# Editing a nanobody against an Orientia tsutsugamushi helicase domain

The target is the DnaB-like helicase N terminal domain protein from Orientia tsutsugamushi: MEKDLAKIAPSNIQAEQMILGAILINNRALYNINEFLLPEHFYEPLHGKIYKSINLIISKGISATVISLKKYARQ

The starting binder is a 118-residue nanobody (VHH): QVQLVESGGGLVQAGGSLRLSCVVSGSASRYLFVGWYRQAPGKQRELVAAILSDGITDYVDSVKGRFTISKDNAKKTVYLQMNSLKPEDTADYFCNLLIRLKSGESVWGQGTQVTVSS

A model of the two together, with the target as the first chain:
């Protein structure tokens, strides 16, 4: 099977990482995205779980950061 | 339908600057971000900068402090200001409007070539 660089998901994984990173830098990024982006829309399941945790933290009135994500992540 | 057209590429000396433009035509309803990607000969296409639909930006480390992504909603244009250019920045530059993550549904432009000579 022929592989297409655009079809092999390095750019999709990079896009997911960039979106999550931007949200963790500034939680305002969620305002528009949250209307149509769900955890199951992520290609990488771990990224979807991180997105879900971010939404939970923010829904509690807490800033989502790398620190708060680690503290409030489910065990 | 949405179409993206890049412009602003060219030949520039190392240390120089270029500003790329990505004009978004048509009705863009919902999207996640607009990203600038680059692809050097023989290499994989890589994301270098992104601007989310709400205006928040992010960059890969190799271009931080040198590249600035911005948008003008009135002109439906996304810019990439590239300063302190290095020969390593030589590539085809593409803008991409990302609609859906899992399927990868997006719109690509045709690209604009940037060549940085030493």
């Amino acid at each position: 099977m022929e592989k297409d660089l655009a079809k092999i998901a390095p750019s999709n994984i990079q896009a997911e990482q960039m979106i999550l990173g931007a949200i963790l830098i500034n939680n305002r990024a969620l305002y528009n995205i949250n209307e149509f982006l769900l955890p199951e829309h992520f290609y990488e399941p771990l990224h979807g779980k991180i997105y879900k945790s971010i939404n939970l933290i923010i829904s509690k009135g807490i800033s989502a950061t790398v620190i708060s994500l680690k503290k409030y992540a489910r065990q | 339908q949405v179409q993206l057209v890049e412009s602003g590429g060219g030949l520039v000396q190392a240390g120089g600057s270029l500003r790329l433009s990505c004009v978004v035509s048509g009705s863009a309803s919902r999207y996640l971000f607009v990203g600038w990607y680059r692809q050097a000969p023989g290499k994989q296409r890589e994301l270098v900068a992104a601007i989310l639909s709400d205006g928040i930006t992010d960059y890969v480390d190799s271009v931080k402090g040198r590249f600035t992504i911005s948008k003008d909603n009135a002109k439906k244009t996304v810019y990439l200001q590239m300063n302190s250019l290095k020969p390593e920045d030589t590539a085809d530059y593409f803008c991409n409007l990302l609609i859906r993550l899992k399927s990868g549904e997006s719109v690509w432009g045709q690209g604009t070539q940037v060549t940085v000579s030493s």

The site is largely helical and includes target residues A15, M18, I19, A22, I25, A29, I33 and F36, with loop residues such as N26, N32 and L37 alongside. Numbering is sequential along each chain and follows no antibody scheme.

Every structure, and every gain, loss or tie described here, comes from computation and not from measurement. Each variant is built on, and compared with, the best design so far, called the reference. The first reference is the starting nanobody, which cannot be placed reliably on the target.

## 1. R30N and D58N

With R30N in CDR1 and D58N in CDR2, predicted binding is much stronger. The nanobody now takes a defined position, where its N58 hydrogen-bonds to the backbone of target M18 and lies against M18 and A22. Binder N30 makes no consistent contact. A neutral amide plausibly suits this nonpolar patch better than a carboxylate, though neither edit is tested alone. This variant becomes the reference.

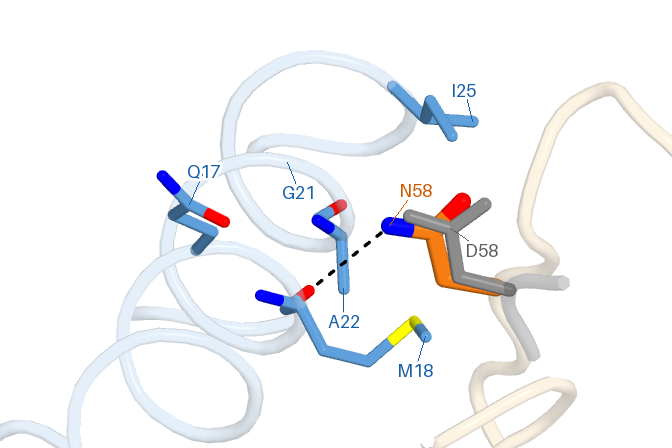
D58N beside target M18, G21 and A22, with the old side chain gray, the new one orange and target residues blue. The close-ups each come from a single predicted structure, whose polar contacts are dashed; the text follows the consensus of the predictions, so the two can differ.

## 2. N58I

The CDR2 edit N58I is predicted to destabilize the complex severely, leaving no dependable binding mode. Isoleucine is similar in size to asparagine, but its side chain cannot hydrogen-bond to the backbone of target M18. Nonpolar contact alone seems insufficient here, and N58 stays.

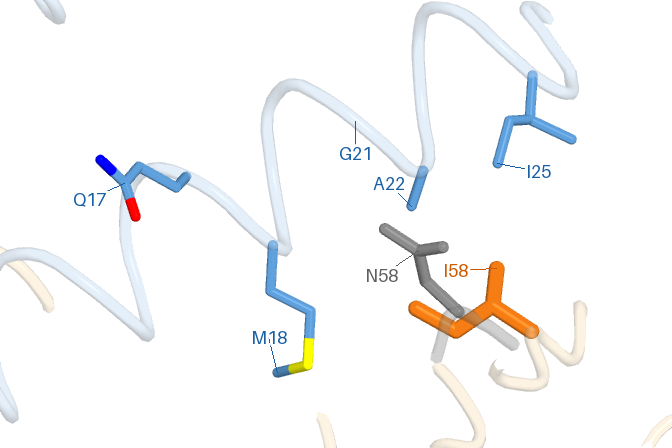
N58I near target M18, A22 and I25.

## 3. F33T and L52F

A variant carrying F33T in CDR1 and L52F in CDR2 is predicted to bind far worse, and its placement becomes uncertain. In the reference, binder F33 covers target A15, M18 and I19, while L52 meets A22 and I33. Threonine may leave a gap, or phenylalanine may crowd its neighbors. Both edits are dropped.

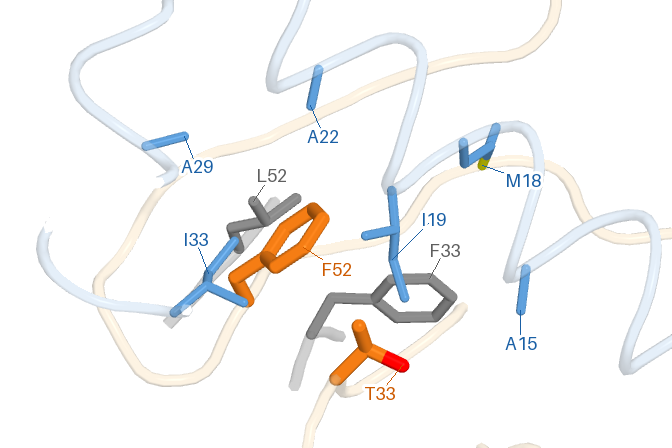
L52F and F33T with target A15, M18, I19, A22 and I33.

## 4. L32W

L32W, in CDR1, leaves predicted binding about the same. Tryptophan rests on target I19 and F36, as leucine does. Elsewhere, binder D54 and K102 lose their links to target N32 and N12, respectively, and binder L101 leaves A15. The larger side chain fits but reaches no new partner, so L32 is retained.

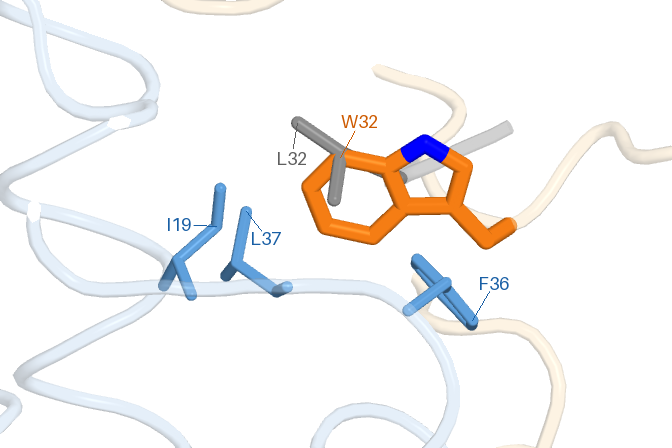
L32W near target I19, F36 and L37, with the old binder laid onto the new pose.

## 5. G104Y

The CDR3 edit G104Y has little effect on predicted binding. Where glycine only grazes target N12, tyrosine lies against N12, E16 and Y43 and hydrogen-bonds to E16 and the N12 backbone. Binder N58 also gains target I25, and K102 gains H41. However, binder L101 and K102 lose their backbone hydrogen bonds to N12, and L101 leaves A15. The gains and losses may cancel, and G104 stays.

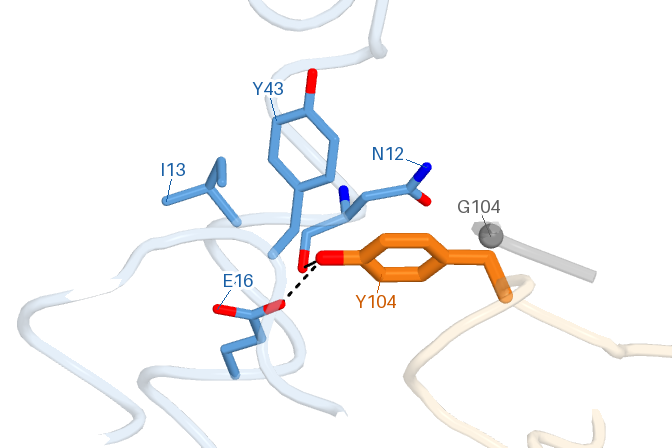
G104Y with target N12, E16 and Y43.

## 6. L52E and N58G

Combining L52E and N58G in CDR2 gives what is expected to be a far weaker binder, with no settled position. Glutamate brings a charge to where leucine meets nonpolar target A22 and I33, and glycine removes the amide that bonds to target M18. Either could be responsible, and neither is kept.

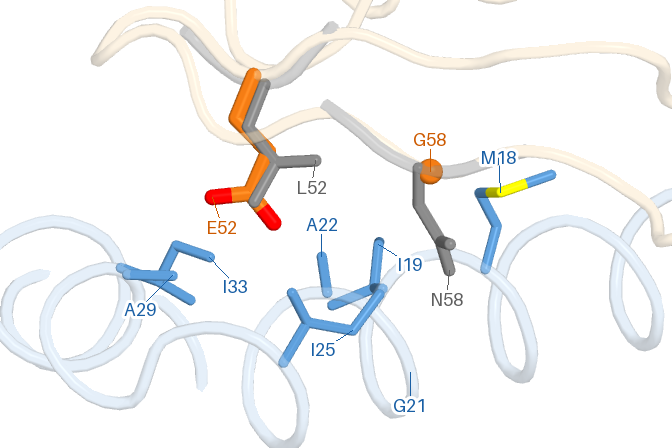
L52E and N58G near target M18, A22 and I33, with the variant laid onto the earlier design's pose.

## 7. D54I and N58Y

With D54I and N58Y, both in CDR2, predicted binding is much weaker and the complex cannot be modelled reliably. In the reference, binder D54 touches target N32, and N58 sits against M18 and A22. Tyrosine is probably too long to reproduce the amide's hydrogen bond, although D54I may also contribute. The reference is unchanged.

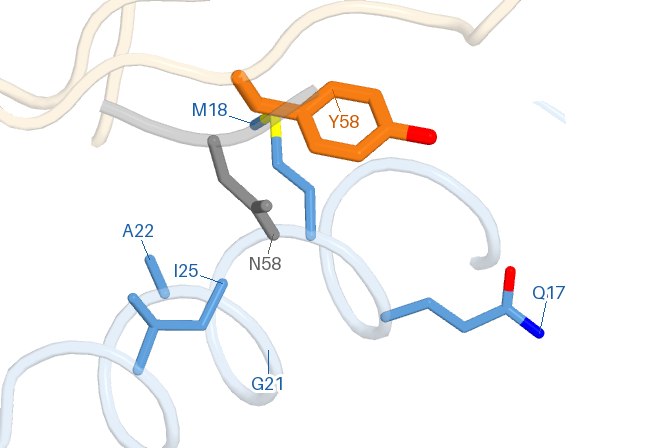
N58Y near target M18, G21, A22 and I25.

## 8. L52M

The CDR2 edit L52M is predicted to stabilize the complex. Leucine contacts target A22 and I33, whereas methionine keeps A22 and exchanges I33 for I19. Nearby, binder L32 picks up I33, N30 reaches F36, and D54 hydrogen-bonds to the backbone of target A29, while binder L101 loses A15. A flexible, unbranched nonpolar side chain may let CDR1 and CDR2 settle more closely. M52 enters the reference.

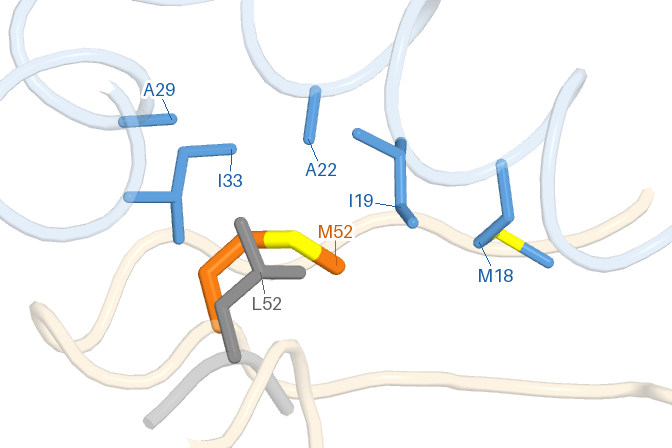
L52M among target I19, A22, A29 and I33.

## 9. Y31F

Y31F, in CDR1, is essentially neutral for predicted binding. Both rings make only glancing contact with target I33 and F36, so the hydroxyl appears dispensable. The reference keeps its tyrosine.

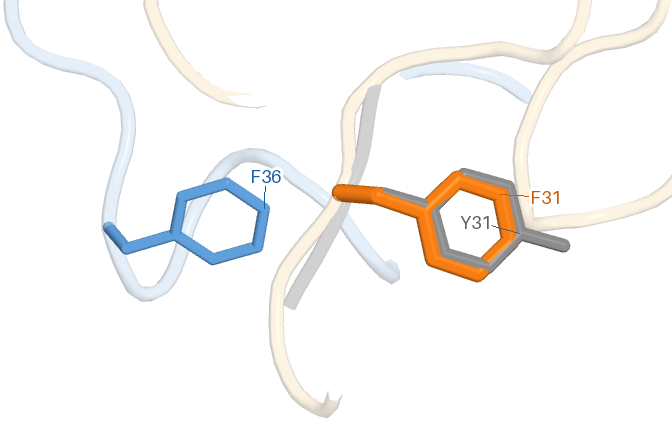
Y31F near target F36.

## 10. N30D and L98M

The pair N30D in CDR1 and L98M in CDR3 is predicted to bind worse. Binder residue 30 still lies against target F36. Residue 98 keeps a faint contact with target A15 but loses that with I19, and binder F33 separates from M18. A carboxylate beside an aromatic face may be unfavorable, but the two effects cannot be separated. Both edits are discarded.

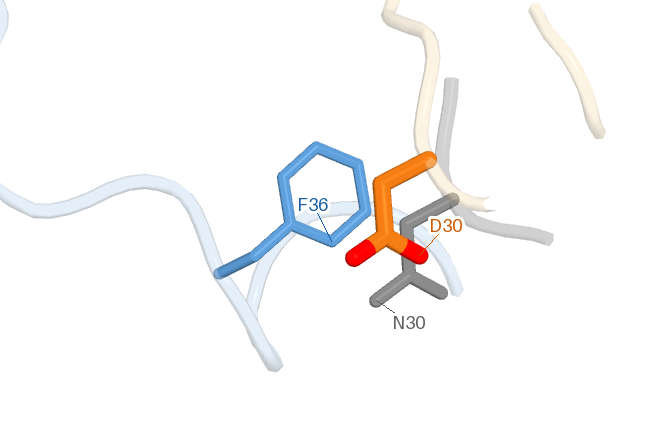
N30D beside target F36.

## 11. D54N

Predicted binding is weaker with the CDR2 edit D54N. Aspartate hydrogen-bonds to the backbone of target A29 and rests against A29 and N32. Asparagine bonds to the backbones of target A29 and Y31 but gives up that packing.

Binder F33, I56 and N58 lose target M18, A22 and I25, respectively. Meanwhile, binder M52 gains I33, L101 regains A15, and the R45 backbone bonds to Q14. The new hydrogen bonds apparently do not make up for the lost packing, and the edit is not kept.

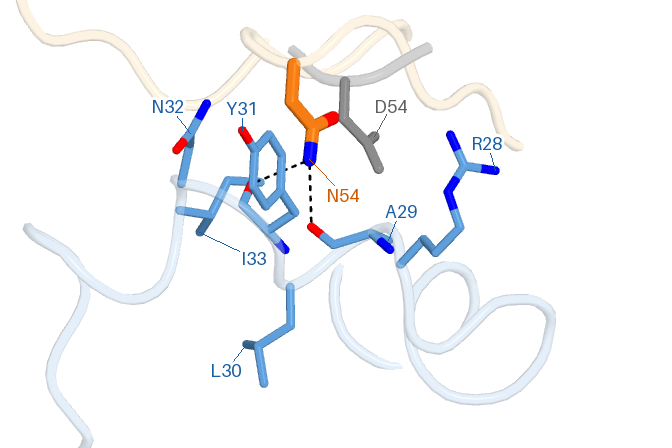
D54N with target A29, Y31 and N32.

## 12. N30A and N58W

N30A in CDR1 together with N58W in CDR2 is predicted to destabilize the complex greatly, and no trustworthy arrangement emerges. Alanine shortens the side chain that meets target F36. Tryptophan puts a large ring where asparagine fits against target M18, A22 and I25. The result resembles the other replacements of N58, though N30A may share the blame. The reference stands.

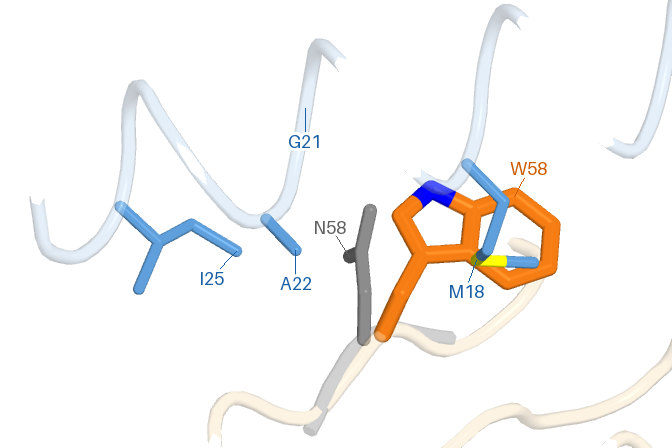
N58W near target M18, A22 and I25, with the variant laid onto the earlier design's pose.

## 13. N30V and L101K

The variant with N30V in CDR1 and L101K in CDR3 is expected to be a much weaker binder, and its position is unresolved. In the reference, binder N30 touches target F36, and L101 nestles among E16, I19, L37 and F42, with a backbone hydrogen bond to N12. Despite the nearby glutamate, this mostly nonpolar patch probably disfavors lysine, although N30V is not ruled out. Neither edit is adopted.

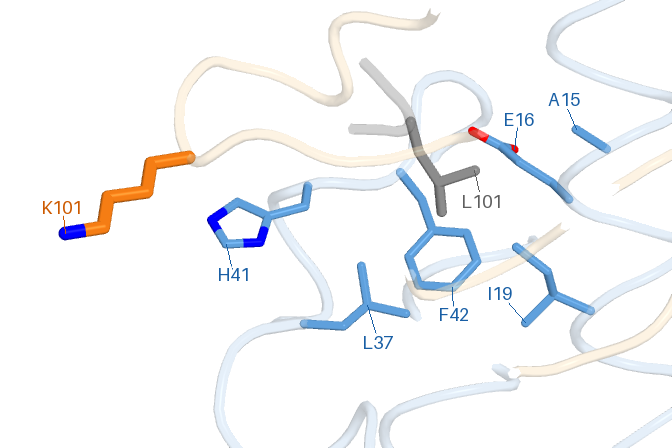
L101K near target E16, I19, L37 and F42, with the variant laid onto the earlier design's pose.

## 14. Y31M

With the single CDR1 edit Y31M, the nanobody is predicted to bind far worse and no longer docks convincingly. Binder Y31 only brushes target I33 and F36, so its contacts do not explain this. Since phenylalanine is tolerated, an aromatic ring may help shape the loop. Y31 stays.

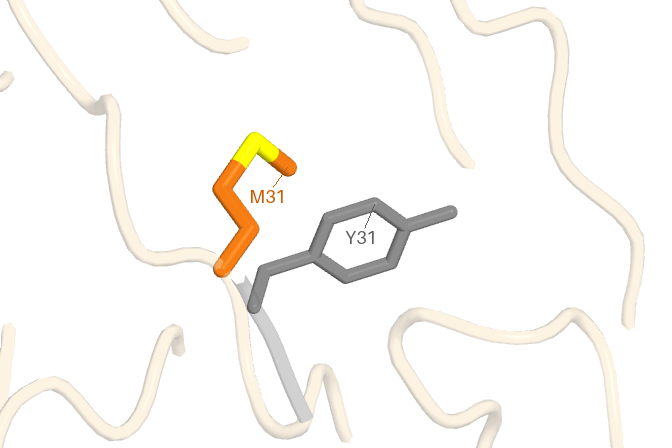
Y31M, with no target residue close enough to be drawn.

## 15. D54A and I56V

With D54A and I56V in CDR2, predicted binding is stronger. Residue 54 gives up its contacts with target A29 and N32 and instead hydrogen-bonds through its backbone to target R28. Valine keeps isoleucine's contacts with target A22, N26 and A29 and adds R28. Binder M52 also reaches A29, while L101 loses its backbone bond to N12. The smaller pair may let the loop approach more closely, though neither edit can be credited alone. Both enter the reference.

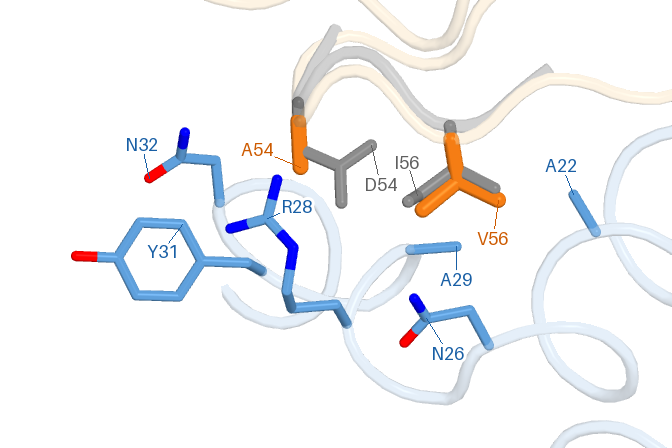
I56V and D54A with target A22, N26, R28, A29 and N32.

## 16. N30T and Y31R

The adjacent CDR1 edits N30T and Y31R make predicted binding much weaker. Threonine does not maintain the contact with target F36, and arginine skims target N32 instead of I33 and F36. Binder L32 loses target I19 and A50 loses M18, although K102 gains F42. This suggests that disturbing CDR1 loosens the nonpolar center of the interface. Both edits are dropped.

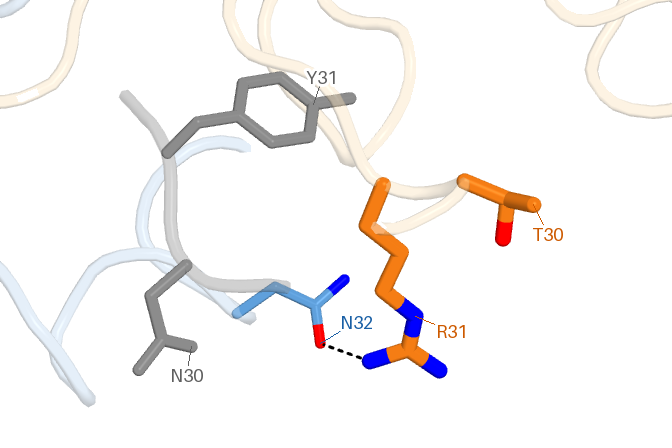
Y31R and N30T with target N32, the old binder laid onto the new pose.

## 17. N58H and L101Y

A variant combining N58H in CDR2 and L101Y in CDR3 is predicted to bind much worse and has no reliable orientation. Histidine can donate a hydrogen bond, but its ring may not fit where asparagine bonds to target M18. Tyrosine may be too large for leucine's place among target E16, I19, L37, H41 and F42. The cause is not isolated, and the reference is retained.

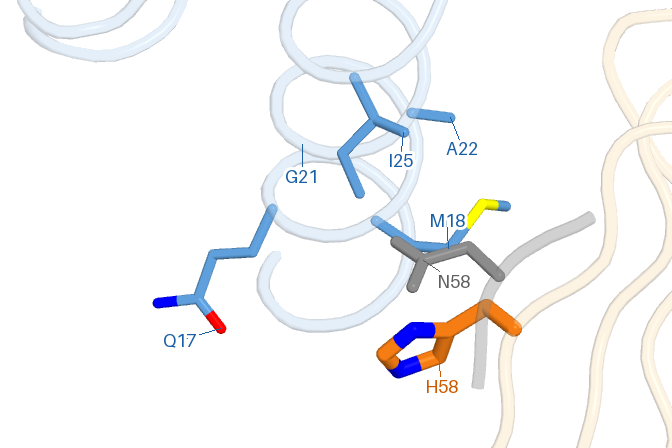
N58H near target M18, A22 and I25.

## 18. Y31R and F33W

Together, Y31R and F33W in CDR1 are predicted to destabilize the complex strongly. Arginine keeps only a marginal contact with target F36, and tryptophan covers A15 and M18 but misses I19. Binder A50 and N58 lose target M18 and I25, respectively, while L101 recovers its backbone bond to N12. Tryptophan may hold the surfaces apart, but the lost ring at position 31 could suffice as an explanation. Neither edit is kept.

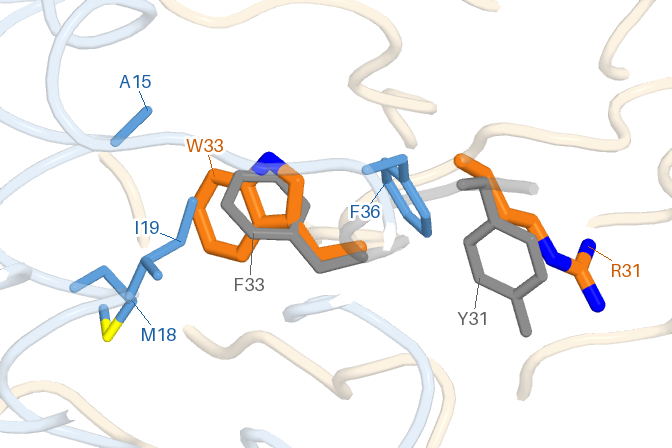
F33W and Y31R with target A15, M18, I19 and F36.

## 19. F33Y

Predicted binding is roughly unchanged by F33Y in CDR1. Tyrosine preserves phenylalanine's contacts with target A15, M18 and I19, and binder K102 gains a hydrogen bond to the backbone of target E40. The hydroxyl seems to be accommodated without clear benefit, so F33 remains.

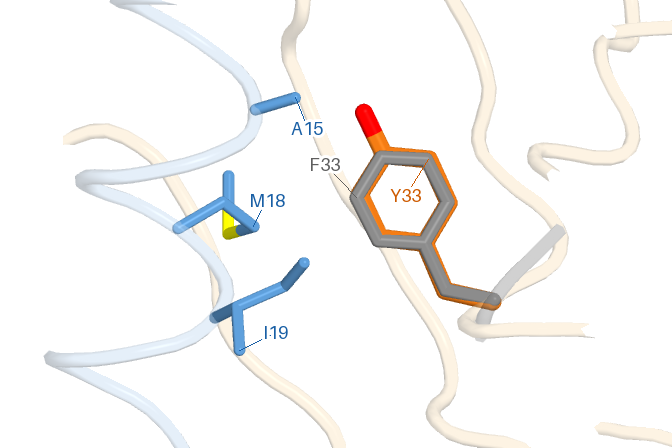
F33Y against target A15, M18 and I19.

## The final design

The best design is variant 15, which carries R30N, L52M, D54A, I56V and D58N. Its interface is modelled with confidence, and it is expected to be a far stronger binder than the starting nanobody.

Its sequence is: QVQLVESGGGLVQAGGSLRLSCVVSGSASNYLFVGWYRQAPGKQRELVAAIMSAGVTNYVDSVKGRFTISKDNAKKTVYLQMNSLKPEDTADYFCNLLIRLKSGESVWGQGTQVTVSS

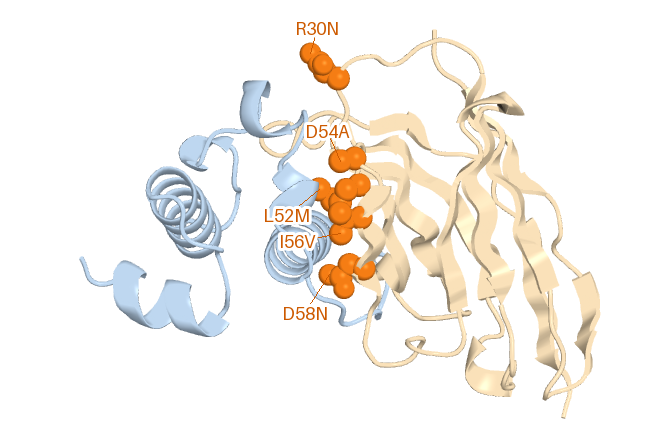
The whole final complex, with the target pale blue, the binder pale orange and side chains that differ from the start as orange spheres.

## What this target wants from a binder

The predictions favor nonpolar coverage of the target's helical surface. Binder position 33 suits phenylalanine or tyrosine over target A15, M18 and I19, and position 32 suits leucine or tryptophan against I19 and F36. At position 52, methionine is preferred to leucine and spans target I19, A22 and A29. Binder L101 occupies the patch around target I19, L37 and F42, while A50 and framework L47 flank M18.

The clearest polar preference is asparagine at binder position 58, bonded to the backbone of target M18. Every variant that replaces it loses its defined placement, though only isoleucine is tested alone. The small pair A54 and V56 is favored near target R28 and A29, and N30 lies against target F36. The backbones of binder L47, A54 and K102 add hydrogen bonds to target Q14, R28 and H41, respectively.

The predictions argue against replacing N58 or removing the aromatic ring at binder position 31, despite that ring's slight contact. With less certainty, because the edits come in pairs, they also disfavor charged or aromatic side chains at 52 and 101, threonine or tryptophan at 33, and substitutes for N30. Extra hydrogen bonds, as with G104Y and D54N, bring no predicted gain when existing contacts are lost in exchange.